The target was scavenger receptor cysteine-rich type 1 protein M130-like isoform X2, from Durocryptodira.

Target sequence: MKGHLSTLVLWLLLTIQDTAGADELRLADGGSPCAGRVEVKHQDQWGTVCDFDWDMEDAEVVCKQLGCGAAVSAPGWAHFGEGSGPTWLYEVDCGGDKSALWDCSHRGWGVTTCPHSVDTGVVCSVPAELPCLSKGQLLS

Starting minibinder sequence: GMSKEEQKEKIKKLIKKTVKKAIEQGYLTPEEKKEDPEKYEEKKSKLEEFVFWLAEQLEFNNISEEELEEMIDEIIEEVLKEFQ

Modelled complex:
């Protein structure tokens, strides 16, 4: 009980003070958990990434961070549709071996005027194994 | 600091980079310009909006939106010749 309260208070203080870290990463509207529009949760709000210099090195970091294998493509221009909310990241450059997207260089959080017509996406490698090994038989 | 001509030179490089990516990824195509010109113009307008945003971020106050639109049109034609 005592340690729970201290940890909760610290966590709340970090979220209130708007630290520089992103909380979560997901892929939306790509038809699988390993393909879609790149979305980042920051300050408890989901937002997008602006396609200025989005490339395969950036996509590779996203795919590896999500456990989705290697990058196959790094489509821009809202290939997976326009997102909503803030555009969190602008001019991302993962030119090294980064472990998380928000560890790559970028122009700062909250580029609010970058239009969603340039939202980024990724396609990661898919699992080689078919879901036919799952409980709910998919074969005819 | 930066003169109007220096601002134009720098923004043209950024516009060309933007246009090349849009064409490489099939966002703007000569086929769509011919077959569905309203959709092509809608997409081009979104590219123009992004370029206007870039000029604003760079504080290039001496270049009008009309001048940026002319640069975009010229660069689109230039890049399409390189890819087609």
């Amino acid at each position: 009980m005592k340690g729970h309260l201290s940890t909760l208070v610290l966590w709340l203080l970090l979220t209130i003070q708007d630290t520089a870290g992103a909380d979560e990463l997901r892929l939306a509207d790509g038809g699988s958990p390993c393909a879609g529009r790149v979305e980042v949760k920051h300050q408890d709000q989901w937002g997008t990434v602006c396609d200025f210099d989005w490339d395969m090195e950036d996509a590779e970091v996203v795919c590896k961070q999500l456990g989705c294998g290697a990058a196959v493509s790094a489509p821009g221009w809202a290939h997976f549709g326009e997102g909503s909310g803030p555009t969190w990241l602008y001019e991302v450059d993962c030119g090294g071996d980064k472990s998380a997207l928000w560890d790559c260089s970028h122009r700062g959080w909250g580029v609010t005027t970058c239009p969603h017509s340039v939202d980024t996406g990724v396609v990661c490698s898919v699992p080689a194994e078919l879901p036919c090994l799952s409980k709910g038989q998919l074969l005819s | 600091g930066m003169s109007k001509e220096e601002q134009k030179e720098k923004i043209k490089k950024l516009i060309k980079k933007t246009v090349k990516k849009a064409i490489e990824q099939g966002y703007l195509t000569p086929e769509e310009k011919k077959e569905d010109p309203e959709k092509y113009e809608e997409k081009k307008s979104k590219l123009e909006e992004f370029v206007f945003w870039l000029a604003e971020q760079l504080e290039f106050n001496n270049i009008s939106e009309e001048e940026l639109e002319e640069m975009i049109d010229e660069i689109i034609e230039e890049v399409l010749k390189e890819f087609q």

All structures and effects on binding were computed, and none was tested experimentally.

The first mutant, F50->I, changed a residue in binder helix 3 that lay against target V118. It was a predicted regression from the incumbent, the best design so far, which was still the starting sequence. The mutant could not be placed reliably on the target, so no contacts explained the loss. Beta-branched isoleucine may have suited this helical position poorly.

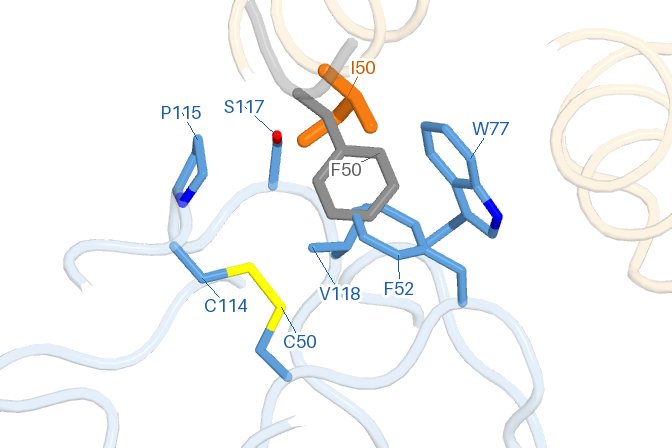
F50->I near target F52, W77 and V118, with the old side chain gray, the new one orange and target residues blue. Only one of the repeated predictions is pictured each time, with dashes for its possible hydrogen bonds; some don't hold up in repeat predictions, and the text doesn't count them.

E49->R + F50->H + Q57->Y replaced the same phenylalanine and two helix 3 residues that had no lasting contact with the target. The incumbent was expected to remain the better binder. No dependable binding mode emerged. Polar histidine may have been unwelcome beside target V118, but the changes could not be separated.

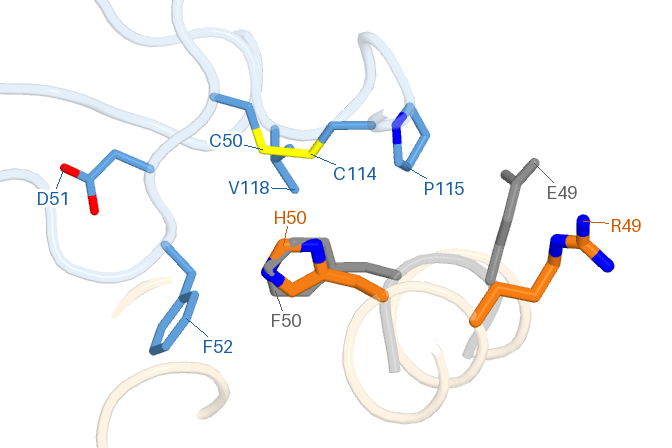
F50->H and E49->R, with target D51, F52, P115 and V118.

K17->Y + Q25->Y + F50->Y combined another change to F50 with two in helix 1, where K17 formed a salt bridge with target D53, and Q25 touched target P75 and hydrogen-bonded to the G76 backbone. The mutant was predicted to bind less tightly than the incumbent. Its placement was uncertain, and either lost polar interactions or added bulk could have been responsible.

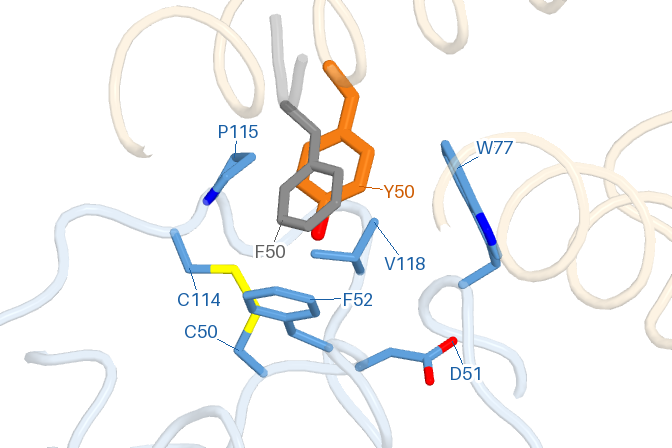
F50->Y among target F52, W77, C114 and V118.

E49->V removed a helix 3 charge that had no regular partner on the target. With it in place, the modeled binder appeared to match the incumbent, which was retained. Valine found no partner either, although binder W53 gained contact with target P115. Position 49 probably contributed little to the interface.

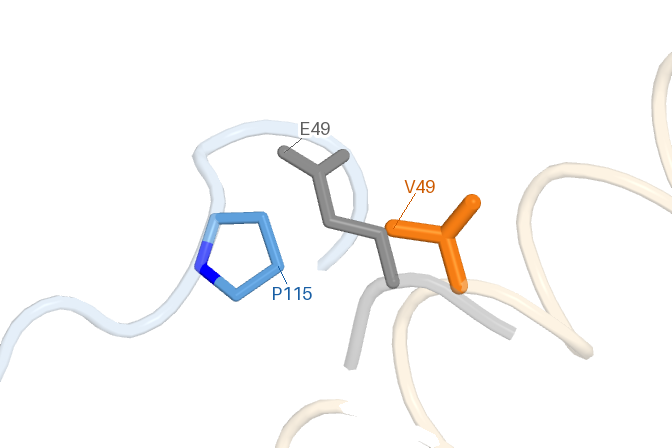
E49->V, shown with target P115.

T18->V + Y27->I + W53->Y altered two residues resting on target W77, along with a tryptophan that touched target Y90, T113 and C114 and hydrogen-bonded to T113. The prediction was that this mutant plausibly bound worse. It gave no reliable complex to inspect. Tyrosine might have covered less of the target loops than the larger indole, though that change was not isolated.

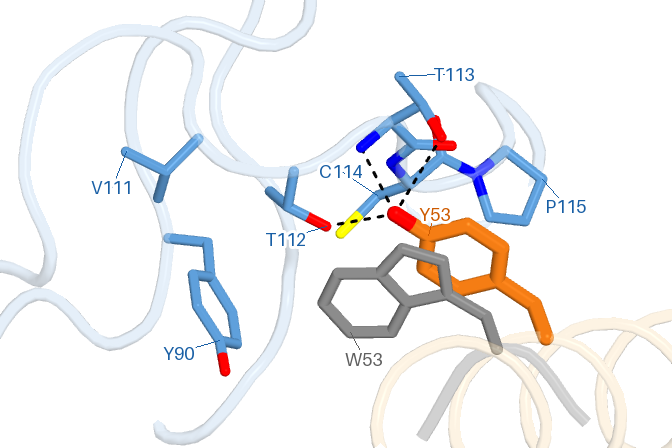
W53->Y beside target Y90, T113 and C114.

Q25->Y + Y27->V + L47->Q replaced the glutamine at target P75 and G76 and two hydrophobic neighbors of target W77. The computed result was a large regression. The binding geometry was unresolved, but shrinking one neighbor and making the other polar may together have dismantled the nonpolar surroundings of that tryptophan.

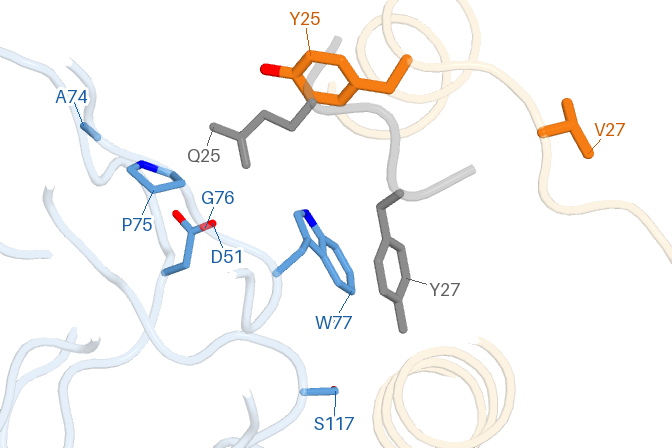
Q25->Y and Y27->V laid onto the earlier design's pose, near target P75, G76 and W77.

Y27->R changed only the binder loop tyrosine that leaned on target W77. The mutant was expected to equal the incumbent as a binder and was not adopted. Arginine still lay against W77 and hydrogen-bonded to its backbone, while binder L14 and L58 reached target D53 and F52, respectively. Its long chain and flat guanidinium group probably stood in for the ring.

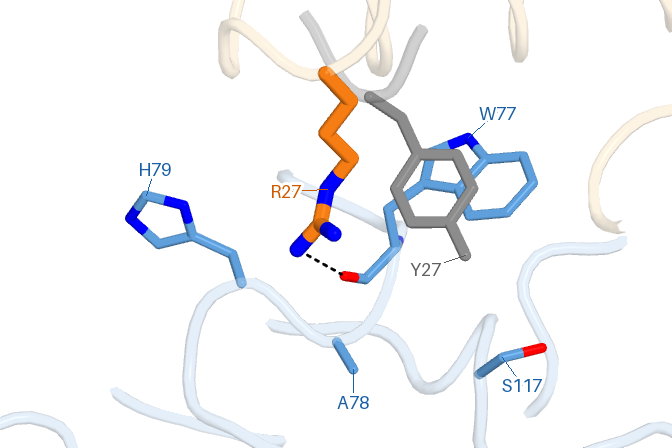
Y27->R with target W77, A78 and H79.

T18->A shortened a helix 1 residue that touched target W77. The modeled complex bound more tightly, and the mutant became the incumbent. A18 hydrogen-bonded to W77 through its own backbone, and binder K21, Q25 and W53 gained contacts with target W77, G76 and P115, respectively. A small, helix-favoring side chain likely let the helix settle closer to the target.

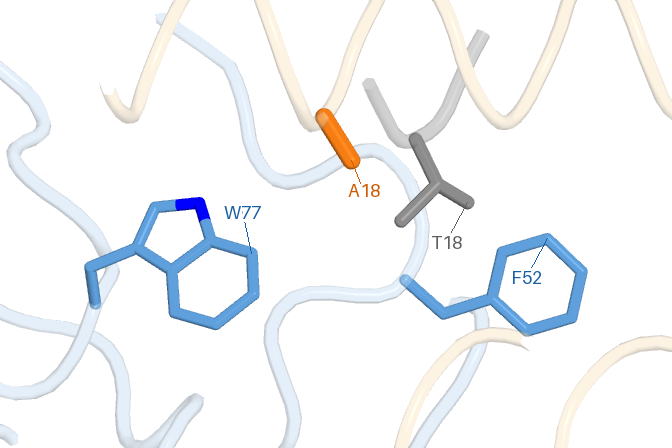
T18->A beside target F52 and W77.

L14->M + K17->Y + L54->M replaced the lysine paired with target D53 and two leucines at target F52, which L14 grazed and L54 contacted. In the model, the binder appeared to underperform the incumbent. Both methionines and binder L58 met F52, and Y17 touched D53 and hydrogen-bonded to the target W54 backbone, while binder K21 left target W77. The added contacts may not have repaid the lost salt bridge and the flexibility of methionine.

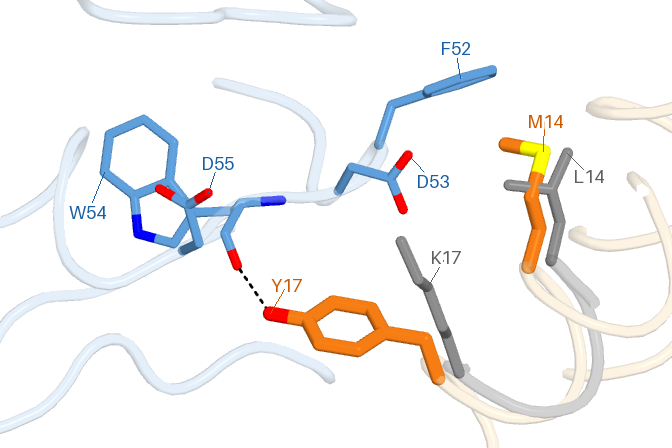
K17->Y and L14->M near target F52, D53 and W54.

Q25->T shortened the glutamine that lay on target P75 and G76 and hydrogen-bonded to the G76 backbone. By the computed estimate, the mutant plausibly bound worse. Threonine kept only the P75 contact; binder K17 gained packing against target D53, and binder K46 lost it against target S117. In this background, the shorter side chain apparently could not reach G76.

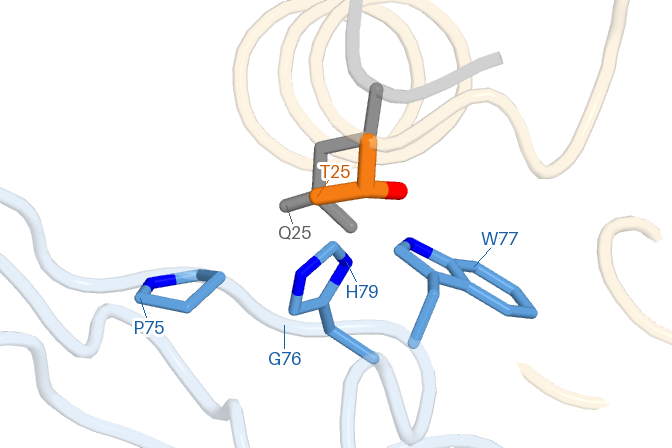
Q25->T alongside target P75, G76 and W77.

F50->A removed a ring that, in the incumbent, touched target W77 and V118. This was a predicted improvement and was carried forward with T18->A. Alanine contacted target F52 and W77, and binder W53 reached target T112, although W53 lost target C50 and binder K21 lost its salt bridge to target D51. Since isoleucine had not helped in the starting design, the site probably favored a very small residue that let helix 3 sit snugly.

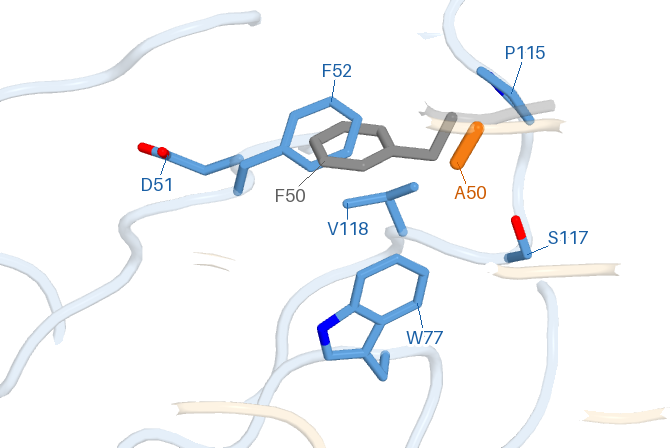
F50->A amid target F52, W77 and V118.

Y27->F deleted the hydroxyl from the loop residue adjoining target W77. The incumbent was expected to be matched as a binder, and it stayed in place. Phenylalanine preserved the contact, suggesting that the hydroxyl added little to the packing.

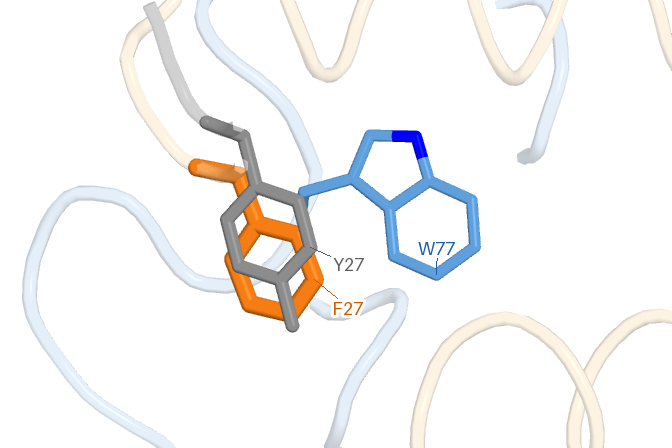
Y27->F next to target W77.

K21->N replaced a helix 1 lysine that hydrogen-bonded to the backbones of target W54 and A74 and lay along W54 and P75. The complex was predicted to be far weaker than the incumbent's. Asparagine made only a hydrogen bond to target W77, while binder K17 gained packing against target D53. Lysine's length was probably needed to carry its amine to the backbone carbonyls of both loops.

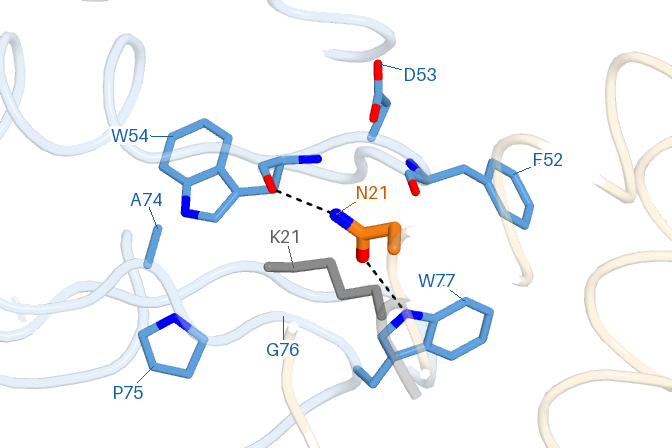
K21->N with target W54, A74, P75 and W77.

K46->R kept the charge of a helix 3 residue that formed a salt bridge with target E82 and touched target S117. With arginine in place, the modeled binder appeared to fall short of the incumbent. The salt bridge survived, but the S117 contact disappeared, as did that between binder L54 and target F52. The broader guanidinium group may have nudged the helix out of position.

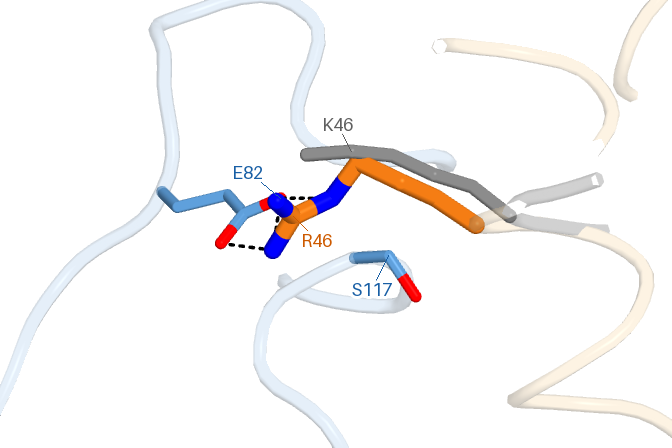
K46->R beside target E82 and S117.

Q25->T + Y27->F + Q57->W revisited the residues contacting target G76 and W77 and changed a helix 3 glutamine with no persistent partner. The prediction was that this mutant plausibly bound better, and all three changes entered the incumbent. W57 lay against target Y90 and T112, F27 stayed on W77, and T25 now touched G76 and W77 and hydrogen-bonded to the G76 backbone. Binder K17 exchanged its salt bridge with target D53 for packing. The new tryptophan surface was a possible contributor, but the other changes had been tried singly only in earlier backgrounds or without benefit, and Q57->W never alone, so the gain belonged to the combination.

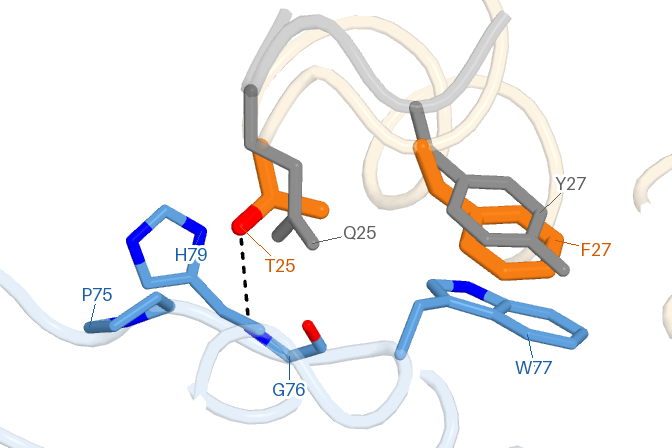
Q25->T and Y27->F near target P75, G76 and W77.

S45->E + L54->Y + M71->I changed the leucine on target F52 and two residues, in helices 3 and 4, that did not engage the target. The computed outcome was a regression. Y54 touched target F52 and Y90, while E45 and I71 remained unengaged. Helix 1 contacts also shifted, restoring the salt bridge from binder K17 to target D53. Tyrosine may have crowded the interface, though effects of the other changes on the fold were not excluded.

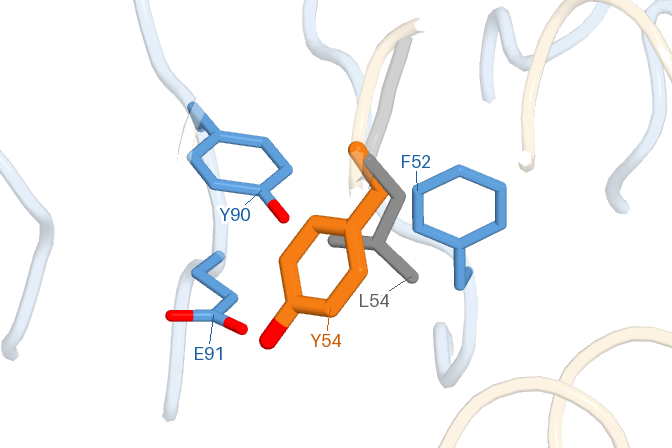
L54->Y with target F52, Y90 and E91.

A50->Y enlarged the alanine lying against target F52 and W77. The incumbent was expected to remain the better binder by a wide margin. Tyrosine contacted target F52, C114 and V118 and hydrogen-bonded to target Y90. However, binder A18 lost its backbone hydrogen bond to W77, and binder K21 lost its packing against target W54. The ring probably made room for itself by displacing the binder, at a cost to helix 1.

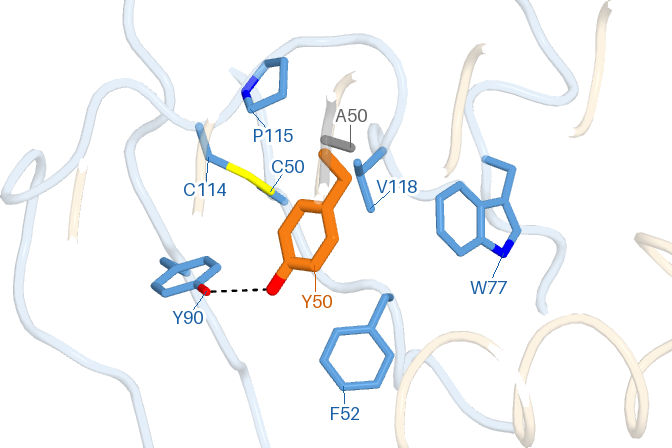
A50->Y among target F52, W77, Y90 and V118.

G1->S + E9->K + L54->Y again replaced the leucine on target F52, this time with two changes near the N-terminus at positions lacking stable target contacts. The mutant was predicted to bind far less tightly than the incumbent. S1 and K9 found no partners, while Y54 touched target F52, Y90 and E91 and hydrogen-bonded to E91. Binder T25 lost packing against target G76 and W77, and binder K21 against target W54. Both L54->Y mutants were thus consistent with crowding, although neither isolated that change.

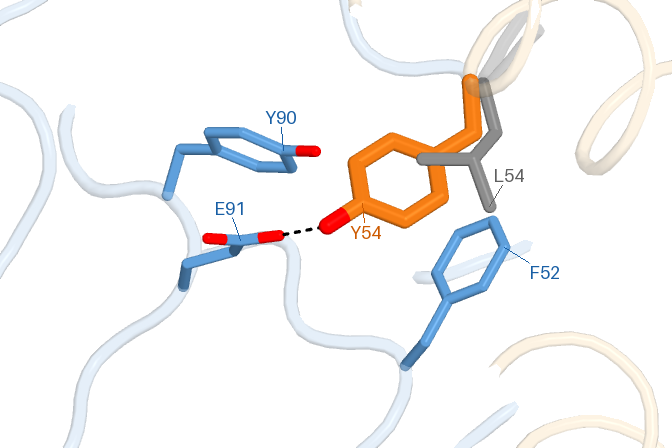
L54->Y beside target F52, Y90 and E91.

The best design overall carried T18->A + Q25->T + Y27->F + F50->A + Q57->W and was predicted to bind far better than the starting design.

Final sequence: GMSKEEQKEKIKKLIKKAVKKAIETGFLTPEEKKEDPEKYEEKKSKLEEAVFWLAEWLEFNNISEEELEEMIDEIIEEVLKEFQ

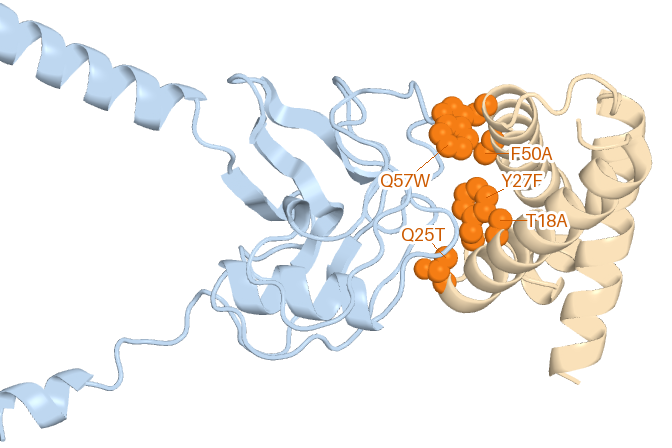
The final complex, with the target pale blue, the binder pale orange and side chains that differ from the start as orange spheres.

The predictions favored a binder that fitted closely around the aromatic loop residues F52, W77 and Y90 of the target. Alanine was preferred at binder positions 18 and 50, the only changes that helped on their own. Binder A22, F27 and L47 completed the surroundings of W77, with tyrosine or arginine also tolerated at 27. Tryptophans at 53 and 57 together covered target Y90 and the T112 to P115 loop, and leucine at 54 met F52. The favored polar residues were lysine at 21, reaching the target backbone at W54 and A74, and lysine at 46, pairing with target E82. Position 25 suited a side chain that hydrogen-bonded to target G76, which threonine did only in the later background.

The predictions argued against larger residues at 50, asparagine at 21, arginine at 46 and, less certainly, tyrosine at 54 or loss of the hydrophobic cover around target W77. Extra contacts from a bulky side chain were no guarantee of tighter predicted binding, particularly when they came at the expense of contacts made by helix 1.